# Mutating a minibinder against a B box-type protein

The surface this binder covers is a long helical stretch of a B box-type domain-containing protein from Mesorhabditis belari, where leucines, valine and threonines lie among charged side chains. The binder has 67 residues and lays two helices along it. All structures and binding effects here are model predictions, not experimental findings.

Target sequence: MEGMRNTGVCDDCKKTRSIDEMYLCNECDLKICPVCLIEEHRSHETTRLLKKELCEMSEAQQKDTTKVVKTYNDLFAVMHENILTDLEAFGTKLTLKEENCKSISTFGEAKKTLGKCAKLREDFETISEKIIPQLRRYETKVKKLTEAIDKDGYQGLEDGFEE

Starting binder: MTVREQVQEVVASFERRAAVNEQKARELREEDPDGGDPDIRMLISANLGLAANVRSKAASLREDLRQ

Here is the predicted structure of the unmutated complex.
Amino acid sequence: MEGMRNTGVCDDCKKTRSIDEMYLCNECDLKICPVCLIEEHRSHETTRLLKKELCEMSEAQQKDTTKVVKTYNDLFAVMHENILTDLEAFGTKLTLKEENCKSISTFGEAKKTLGKCAKLREDFETISEKIIPQLRRYETKVKKLTEAIDKDGYQGLEDGFEE
Amino acid sequence: MTVREQVQEVVASFERRAAVNEQKARELREEDPDGGDPDIRMLISANLGLAANVRSKAASLREDLRQ
């Protein structure tokens, strides 16, 4: 916890104390020592100063975590919509091209066009099959990060995208 | 429904979807009007890029229907 001090000054008596002995008086908004707590703030609501600081750090980290996860969730949703648009456009254009072959006046030209469409479909299938394992590797890495939350000894990311 | 009619429905659908993403980008700008949040800027760019792609595809399909 970088930036924490070992000592603090009591707002009431001005004496220096160990920070782990200090309190925040919630009613007076003062940082006080145990002596002043007993003498002048006994009936007031107080919190240990280090506990309050730890709670604030935890809340700040939770906000950072929530924002990062939401950002990538939203970005992946947009990327997914882009991919689906491109797939739908490809299928729609190809199907229309194949339908229009019914109206071509020369059989040889229609047959050539249908052959090209078949090759494009086959190549589409080829590229589509290659992406699935890459998506599964990403999912696996996220699952491993999740499992690491409850385990000791996390050292960091490994190199590469090994299976 | 004919294939040409199906294509016309896809074009209309694409144009409606593009409008949704353009609206999402405007809402994100209202959330960060000074442009100080790099995550929001990234999401604005992604939504506008998606809308532009969708409109480009709709225009290409409209041209195919004229030919």

Each variant mutates the running best, initially the starting binder, and is compared with it. Mutations always refer to the binder.

## V54H and L65V

Problem: What happens to binding of the target when the binder carries V54H and L65V?

Solution: Predicted binding deteriorates. In helix 2, Val54 packs on target Thr85, while Leu65 only grazes target Leu96. A larger, polar histidine may fit poorly against the threonine, but the variant has no reliable pose to confirm this.

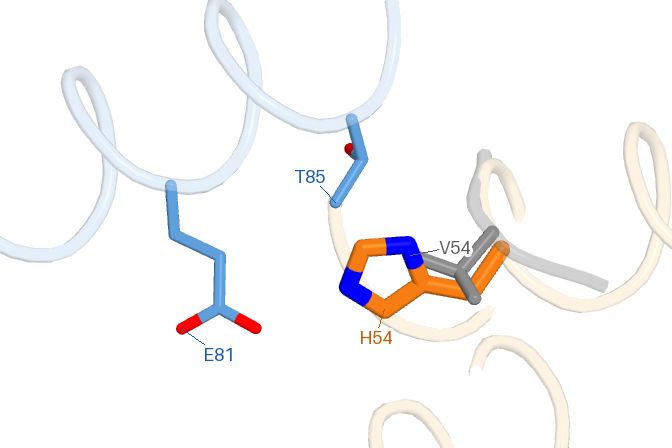
V54H near target Glu81 and Thr85, with the old side chain gray, the new one orange and target residues blue. Dashes in these pictures mark polar contacts in a single prediction; the text goes by what most predictions agree on, which may be fewer bonds.

## V10L and D64V

Problem: Do V10L and D64V give better predicted affinity than the running best has?

Solution: No, predicted affinity is poorer. Val10 in helix 1 rests on target Glu88 and Thr92, and Asp64 in helix 2 forms a salt bridge with target Lys93. The new pose is uncertain, but leucine adds bulk and valine cannot pair with a charge.

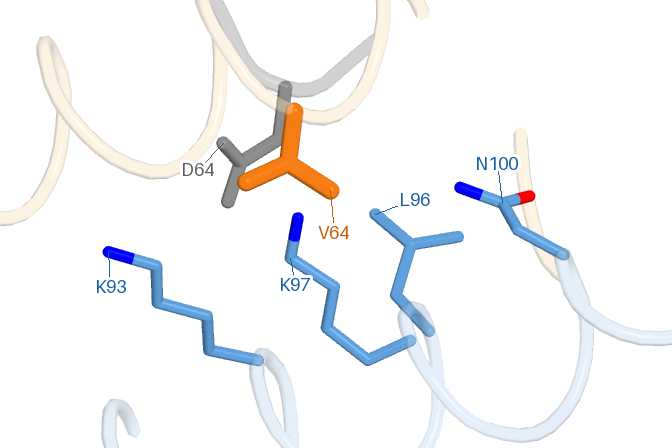
D64V beside target Lys93 and Leu96.

## R4P and D37P

Problem: Is the R4P, D37P variant predicted to bind more weakly than the running best, or more strongly?

Solution: The prediction is weaker binding, with no dependable placement. Arg4 hardly reaches target Leu96 and Asn100, whereas Asp37, in the loop, pairs with target Lys67. Proline removes that negative charge and, at position 4, may disturb helix 1.

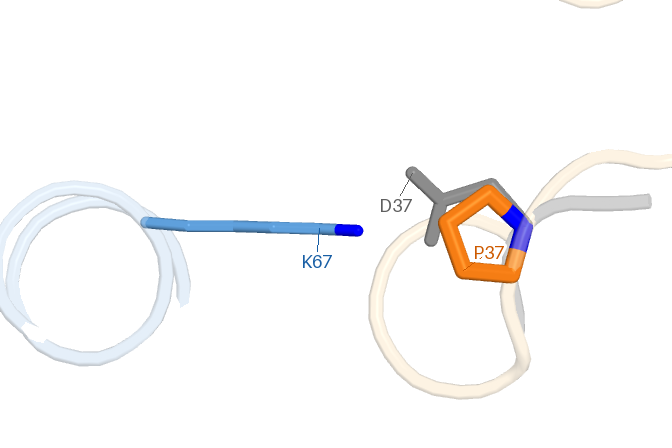
D37P near target Lys67.

## D37Y and M42Y

Problem: Is the D37Y, M42Y variant expected to be worse at binding than the running best?

Solution: Yes, it is predicted to be worse. Asp37 again gives up its charge, and flexible Met42, which lies on target Leu75, becomes a rigid ring. Either could matter, and the new contacts are unresolved.

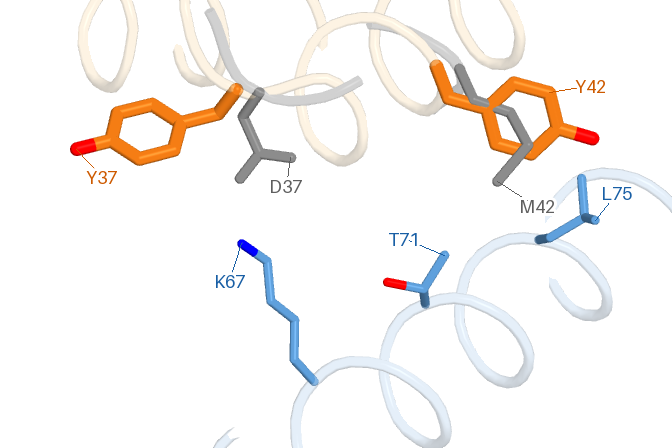
M42Y and D37Y with target Lys67, Thr71 and Leu75.

## V7L and L50M

Problem: What is the expected binding outcome of V7L and L50M?

Solution: Binding is expected to be impaired. Val7 meets target Thr92 and Leu96, and Leu50 lies across target Val78, Glu81 and Asn82. Both replacements are hydrophobic, yet the model cannot settle on a pose, suggesting that shape matters too.

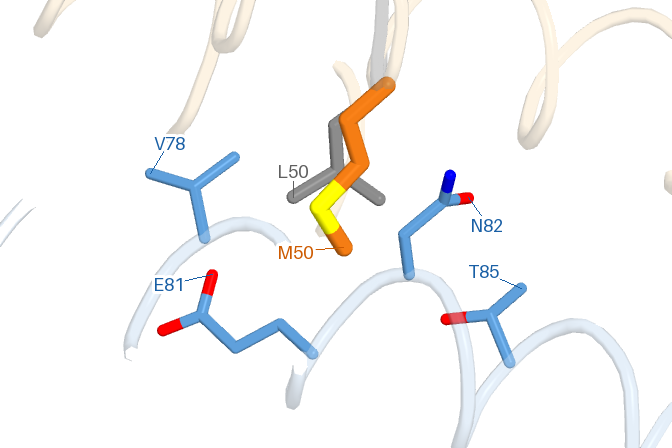
L50M among target Val78, Glu81, Asn82 and Thr85.

## R17M and L61Y

Problem: What happens to predicted binding with R17M and L61Y?

Solution: It probably deteriorates. Arg17 hydrogen-bonds to target Thr85 and pairs with target Glu88, roles methionine cannot fill. Leu61 packs on target Thr92 and Lys93, where tyrosine may be too bulky, though the resulting arrangement is unclear.

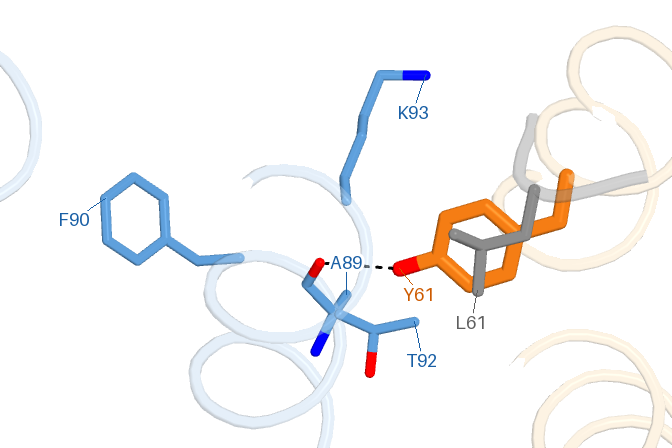
L61Y near target Ala89, Thr92 and Lys93.

## L43K and L61D

Problem: Do L43K and L61D give better computed affinity than the running best has?

Solution: No, predicted affinity is far poorer, and no convincing pose emerges. Leu43 covers target Asp74 and Leu75, while Leu61 packs farther along helix 2. Burying charges in their place is plausibly costly, even with opposite charges nearby.

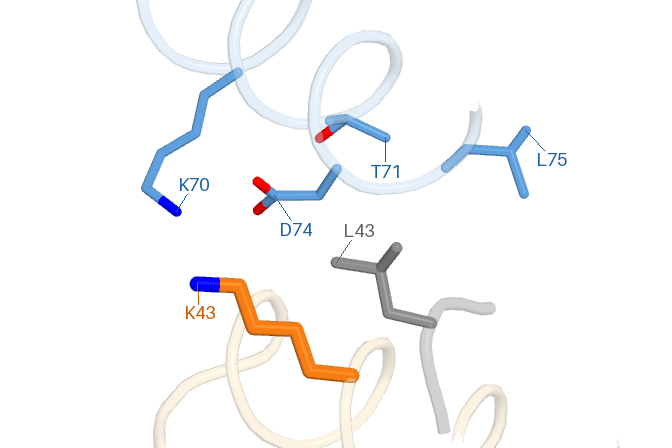
L43K beside target Asp74 and Leu75.

## S60N and D64Q

Problem: Is the S60N, D64Q variant predicted to bind more weakly or more strongly?

Solution: Modelled binding is weaker. Ser60 and Asp64 both hold target Lys93, by a hydrogen bond and a salt bridge respectively. Amides can hydrogen-bond, but they are neutral and longer than the originals, which may explain why the docking becomes doubtful.

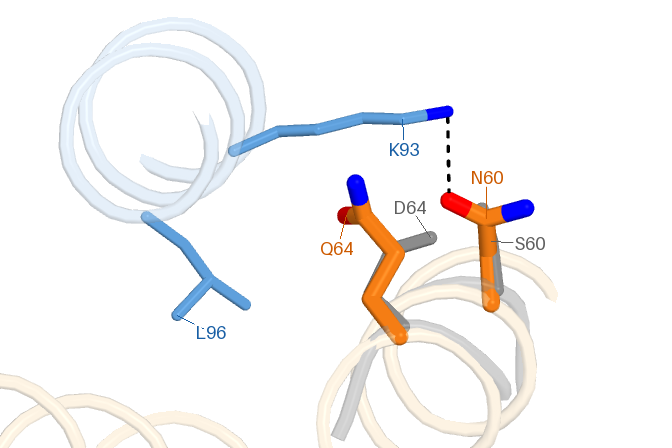
D64Q and S60N with target Lys93 and Leu96.

## V7Y and N53Y

Problem: Is the V7Y, N53Y variant predicted to be worse at binding than the running best?

Solution: Yes, according to the model, which cannot place it reliably. Tyrosine may crowd Val7's site at target Thr92 and Leu96. It is also a poor mimic of Asn53, whose compact amide hydrogen-bonds to target Asn82 and Asp86.

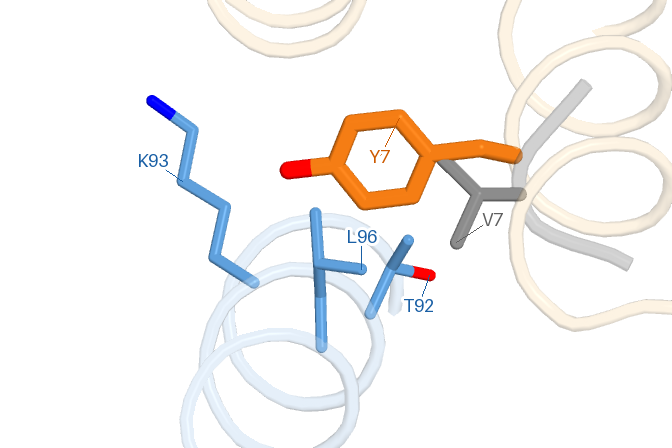
V7Y near target Thr92, Lys93 and Leu96.

## V3H and V7I

Problem: What is the expected binding outcome of V3H and V7I?

Solution: Binding is predicted to be impaired. Val3 touches target Leu96 and Glu99, sharing that leucine with Val7. Histidine brings polarity to this hydrophobic cluster and isoleucine adds a carbon; without a trustworthy pose, their effects remain guesses.

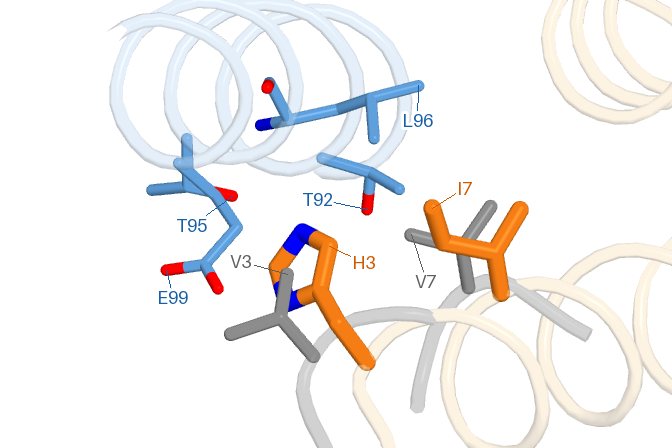
V3H and V7I with target Thr92, Leu96 and Glu99.

## V7L and L43F

Problem: What happens to modelled binding with V7L and L43F?

Solution: It probably deteriorates, and the binder's position is uncertain. Val7 grows again, while Leu43 becomes aromatic at target Asp74 and Leu75. Every enlargement of Val7 so far fares worse, hinting at limited room, although each has a companion mutation.

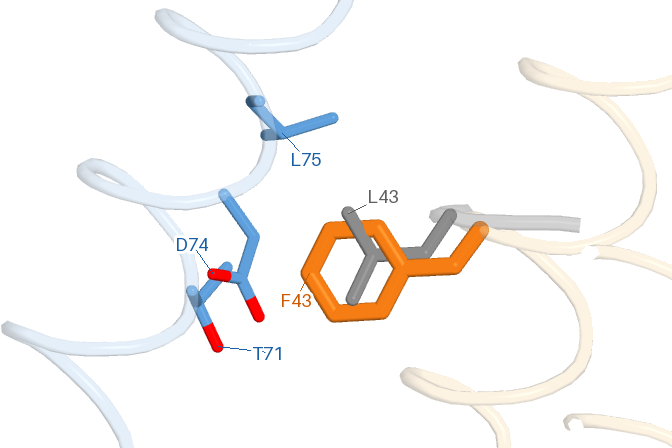
L43F near target Thr71, Asp74 and Leu75.

## F14L and D64G

Problem: Do F14L and D64G give better predicted affinity than the running best has?

Solution: No, modelled affinity is poorer, with no well-defined complex. Phe14 in helix 1 spans target Thr85, Glu88 and Ala89, and leucine would presumably cover less. Glycine forfeits the salt bridge to target Lys93 and may loosen helix 2.

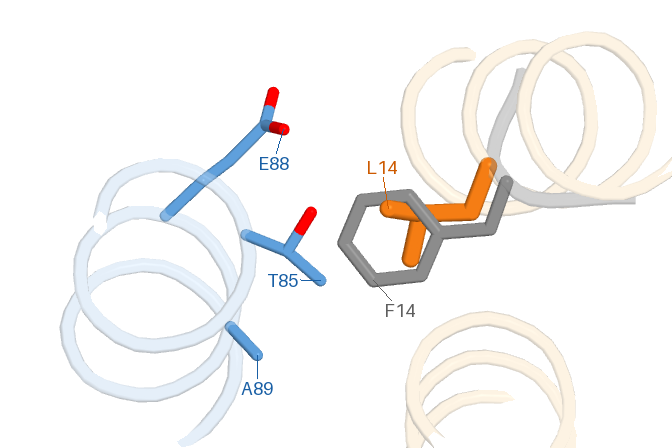
F14L against target Thr85, Glu88 and Ala89.

## D39Y and A46W

Problem: Is the D39Y, A46W variant expected to bind more weakly or more strongly?

Solution: Computed binding is weaker. Asp39, early in helix 2, pairs with target Lys67 and touches target Thr71, and little Ala46 sits against target Val78. Lost charge or crowding by tryptophan could each account for the ill-defined pose.

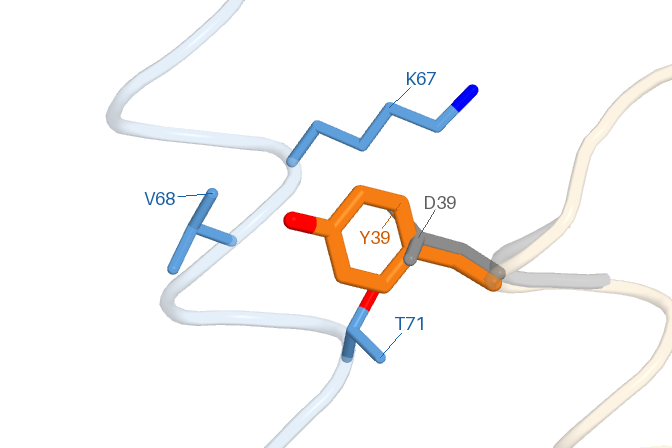
D39Y near target Lys67, Val68 and Thr71.

## N21F and K57H

Problem: Is the N21F, K57H variant expected to be worse at binding than the running best?

Solution: No, it is predicted to be far better, and becomes the running best. In helix 1, Phe21 packs on target Glu81, to which Asn21 was hydrogen-bonded. In helix 2, His57 replaces lysine's salt bridge to target Asp86 with a hydrogen bond and still touches target Ala89. Arg17 loses its hydrogen bond to target Thr85.

The rings may fit this surface more snugly, histidine doing so while still offering aspartate a polar partner. Their contributions cannot be separated.

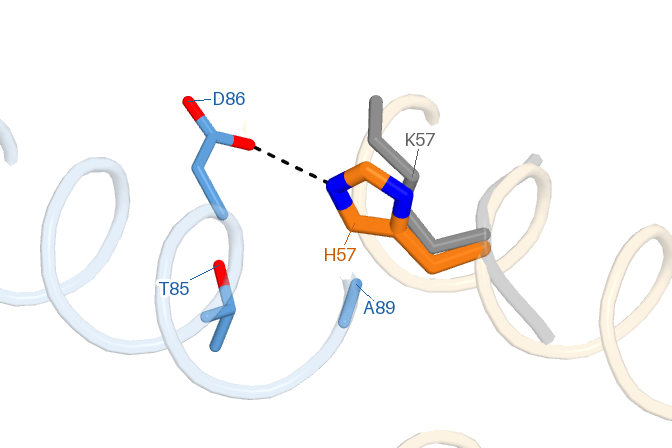
K57H with target Thr85, Asp86 and Ala89.

## F21A and S45E

Problem: What is the expected binding outcome of F21A and S45E?

Solution: Binding is expected to improve, so both are carried forward alongside His57. Ala21 gives up the packing on target Glu81, and neither serine nor glutamate at position 45 steadily touches the target. Elsewhere, Arg17 gains a salt bridge to target Glu81, and His57 now also packs on target Thr85.

Removing the ring may let arginine reach the glutamate. Phe21 is evidently dispensable here, while the contacts reveal no role for Glu45.

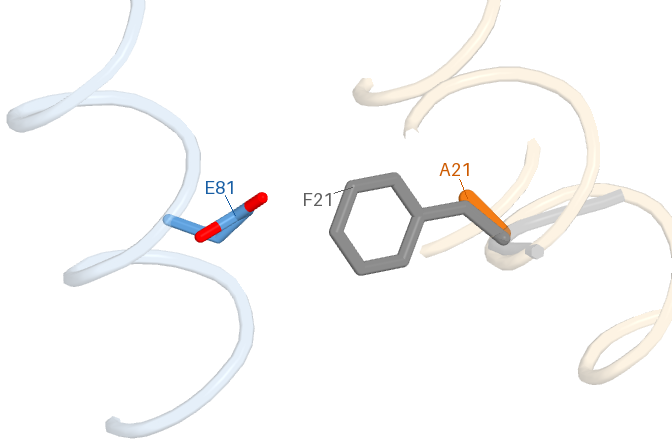
F21A near target Glu81.

## A46V and N53S

Problem: What happens to predicted binding with A46V and N53S?

Solution: It probably deteriorates sharply. Val46 still touches target Val78, but Ser53 keeps neither of asparagine's hydrogen bonds to target Asn82 and Asp86. The binder shifts, and His57 stops packing on target Thr85 and Asp86. Serine may be too short, valine too wide, or both.

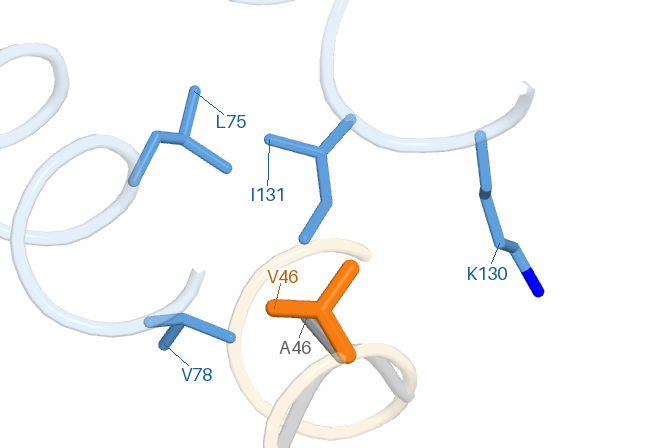
A46V near target Leu75 and Val78, with the old binder laid onto the new pose.

## A46F and D64N

Problem: Do A46F and D64N give better modelled affinity than the running best has?

Solution: No, predicted affinity is much poorer. Phe46 reaches target Leu75 as well as Val78, but neutral Asn64 loses the salt bridge and merely brushes target Lys93 and Leu96. Arg17 regains its hydrogen bond to target Thr85, while His57 loses its packing on target Thr85 and Asp86. That loss accompanies A46V too, suggesting that bulk at position 46 unsettles helix 2.

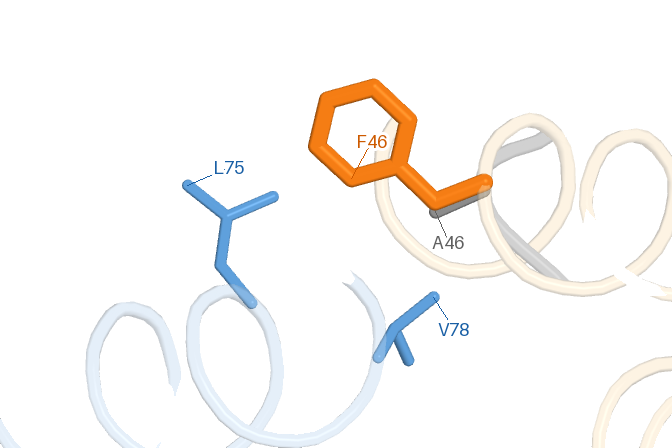
A46F against target Leu75 and Val78.

## R4T and F14E

Problem: Is the R4T, F14E variant predicted to bind more weakly or more strongly?

Solution: The prediction is much weaker binding, with no credible pose. Arg4 is peripheral, whereas Phe14 covers target Thr85, Glu88 and Ala89. Glutamate removes that ring and could repel target Glu88, making it the likelier cause.

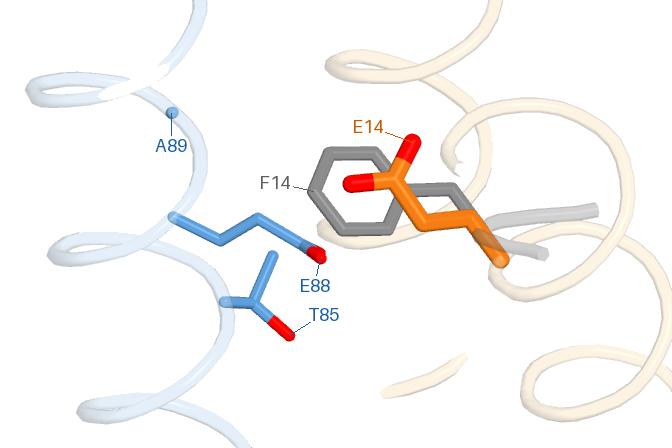
F14E near target Thr85, Glu88 and Ala89.

## N47M and L50I

Problem: Is the N47M, L50I variant expected to be worse at binding than the running best?

Solution: Yes, it is predicted to be far worse. Asn47 only skims target Val78, while Leu50 packs on target Val78, Glu81 and Asn82. Isoleucine branches nearer the backbone and may fit less well, but the uncertain pose leaves so large a drop unexplained.

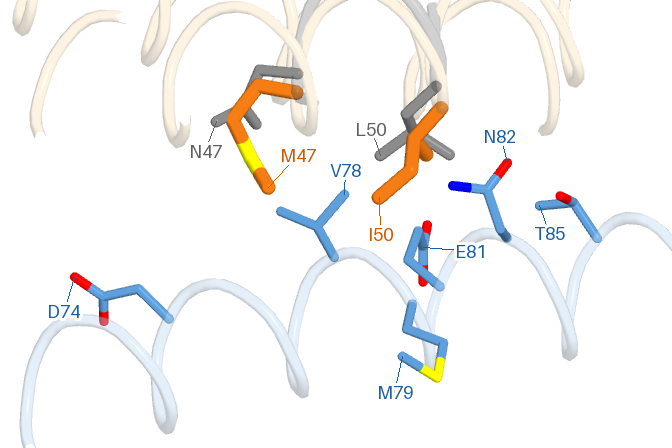
L50I and N47M near target Val78, Glu81 and Asn82, with the variant laid onto the earlier design's pose.

## What this target wants

The best design overall carries N21A, S45E and K57H. It is predicted to bind far better than the starting binder, with a confidently modelled interface.

Final binder: MTVREQVQEVVASFERRAAVAEQKARELREEDPDGGDPDIRMLIEANLGLAANVRSHAASLREDLRQ

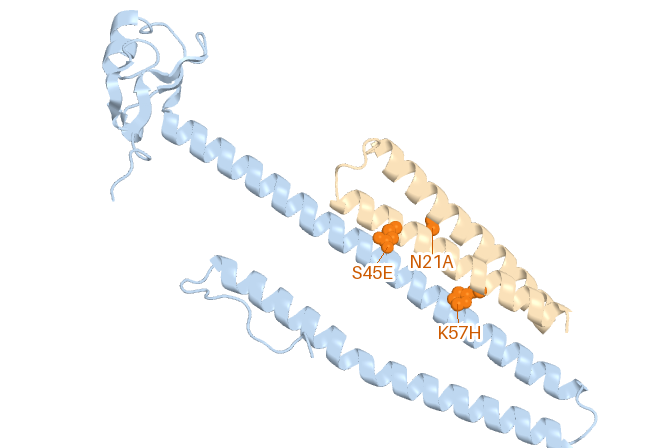
The final complex, with the target pale blue, the binder pale orange and side chains that differ from the start as orange spheres.

Because mutations come in pairs, preferences at single positions are inferences. The predictions favor closely fitted hydrophobic side chains: binder Val3, Val7, Val10 and Leu61 around target Thr92 and Leu96, Phe14 and Val54 at target Thr85, and Met42, Leu43, Ala46 and Leu50 over target Leu75 and Val78.

They also favor matched polar partners. Binder Asp37 and Asp39 meet target Lys67, Ser60 and Asp64 hold target Lys93, and Asn53 bridges target Asn82 and Asp86. Binder His57 combines packing with a hydrogen bond to target Asp86, and Arg17 pairs with target Glu81 and Glu88, perhaps helped by a small residue at position 21.

The predictions argue against enlarging binder Val7 or Ala46, reshaping Leu50, putting charges in place of Phe14, Leu43 or Leu61, and neutralizing the aspartates that face the target's lysines.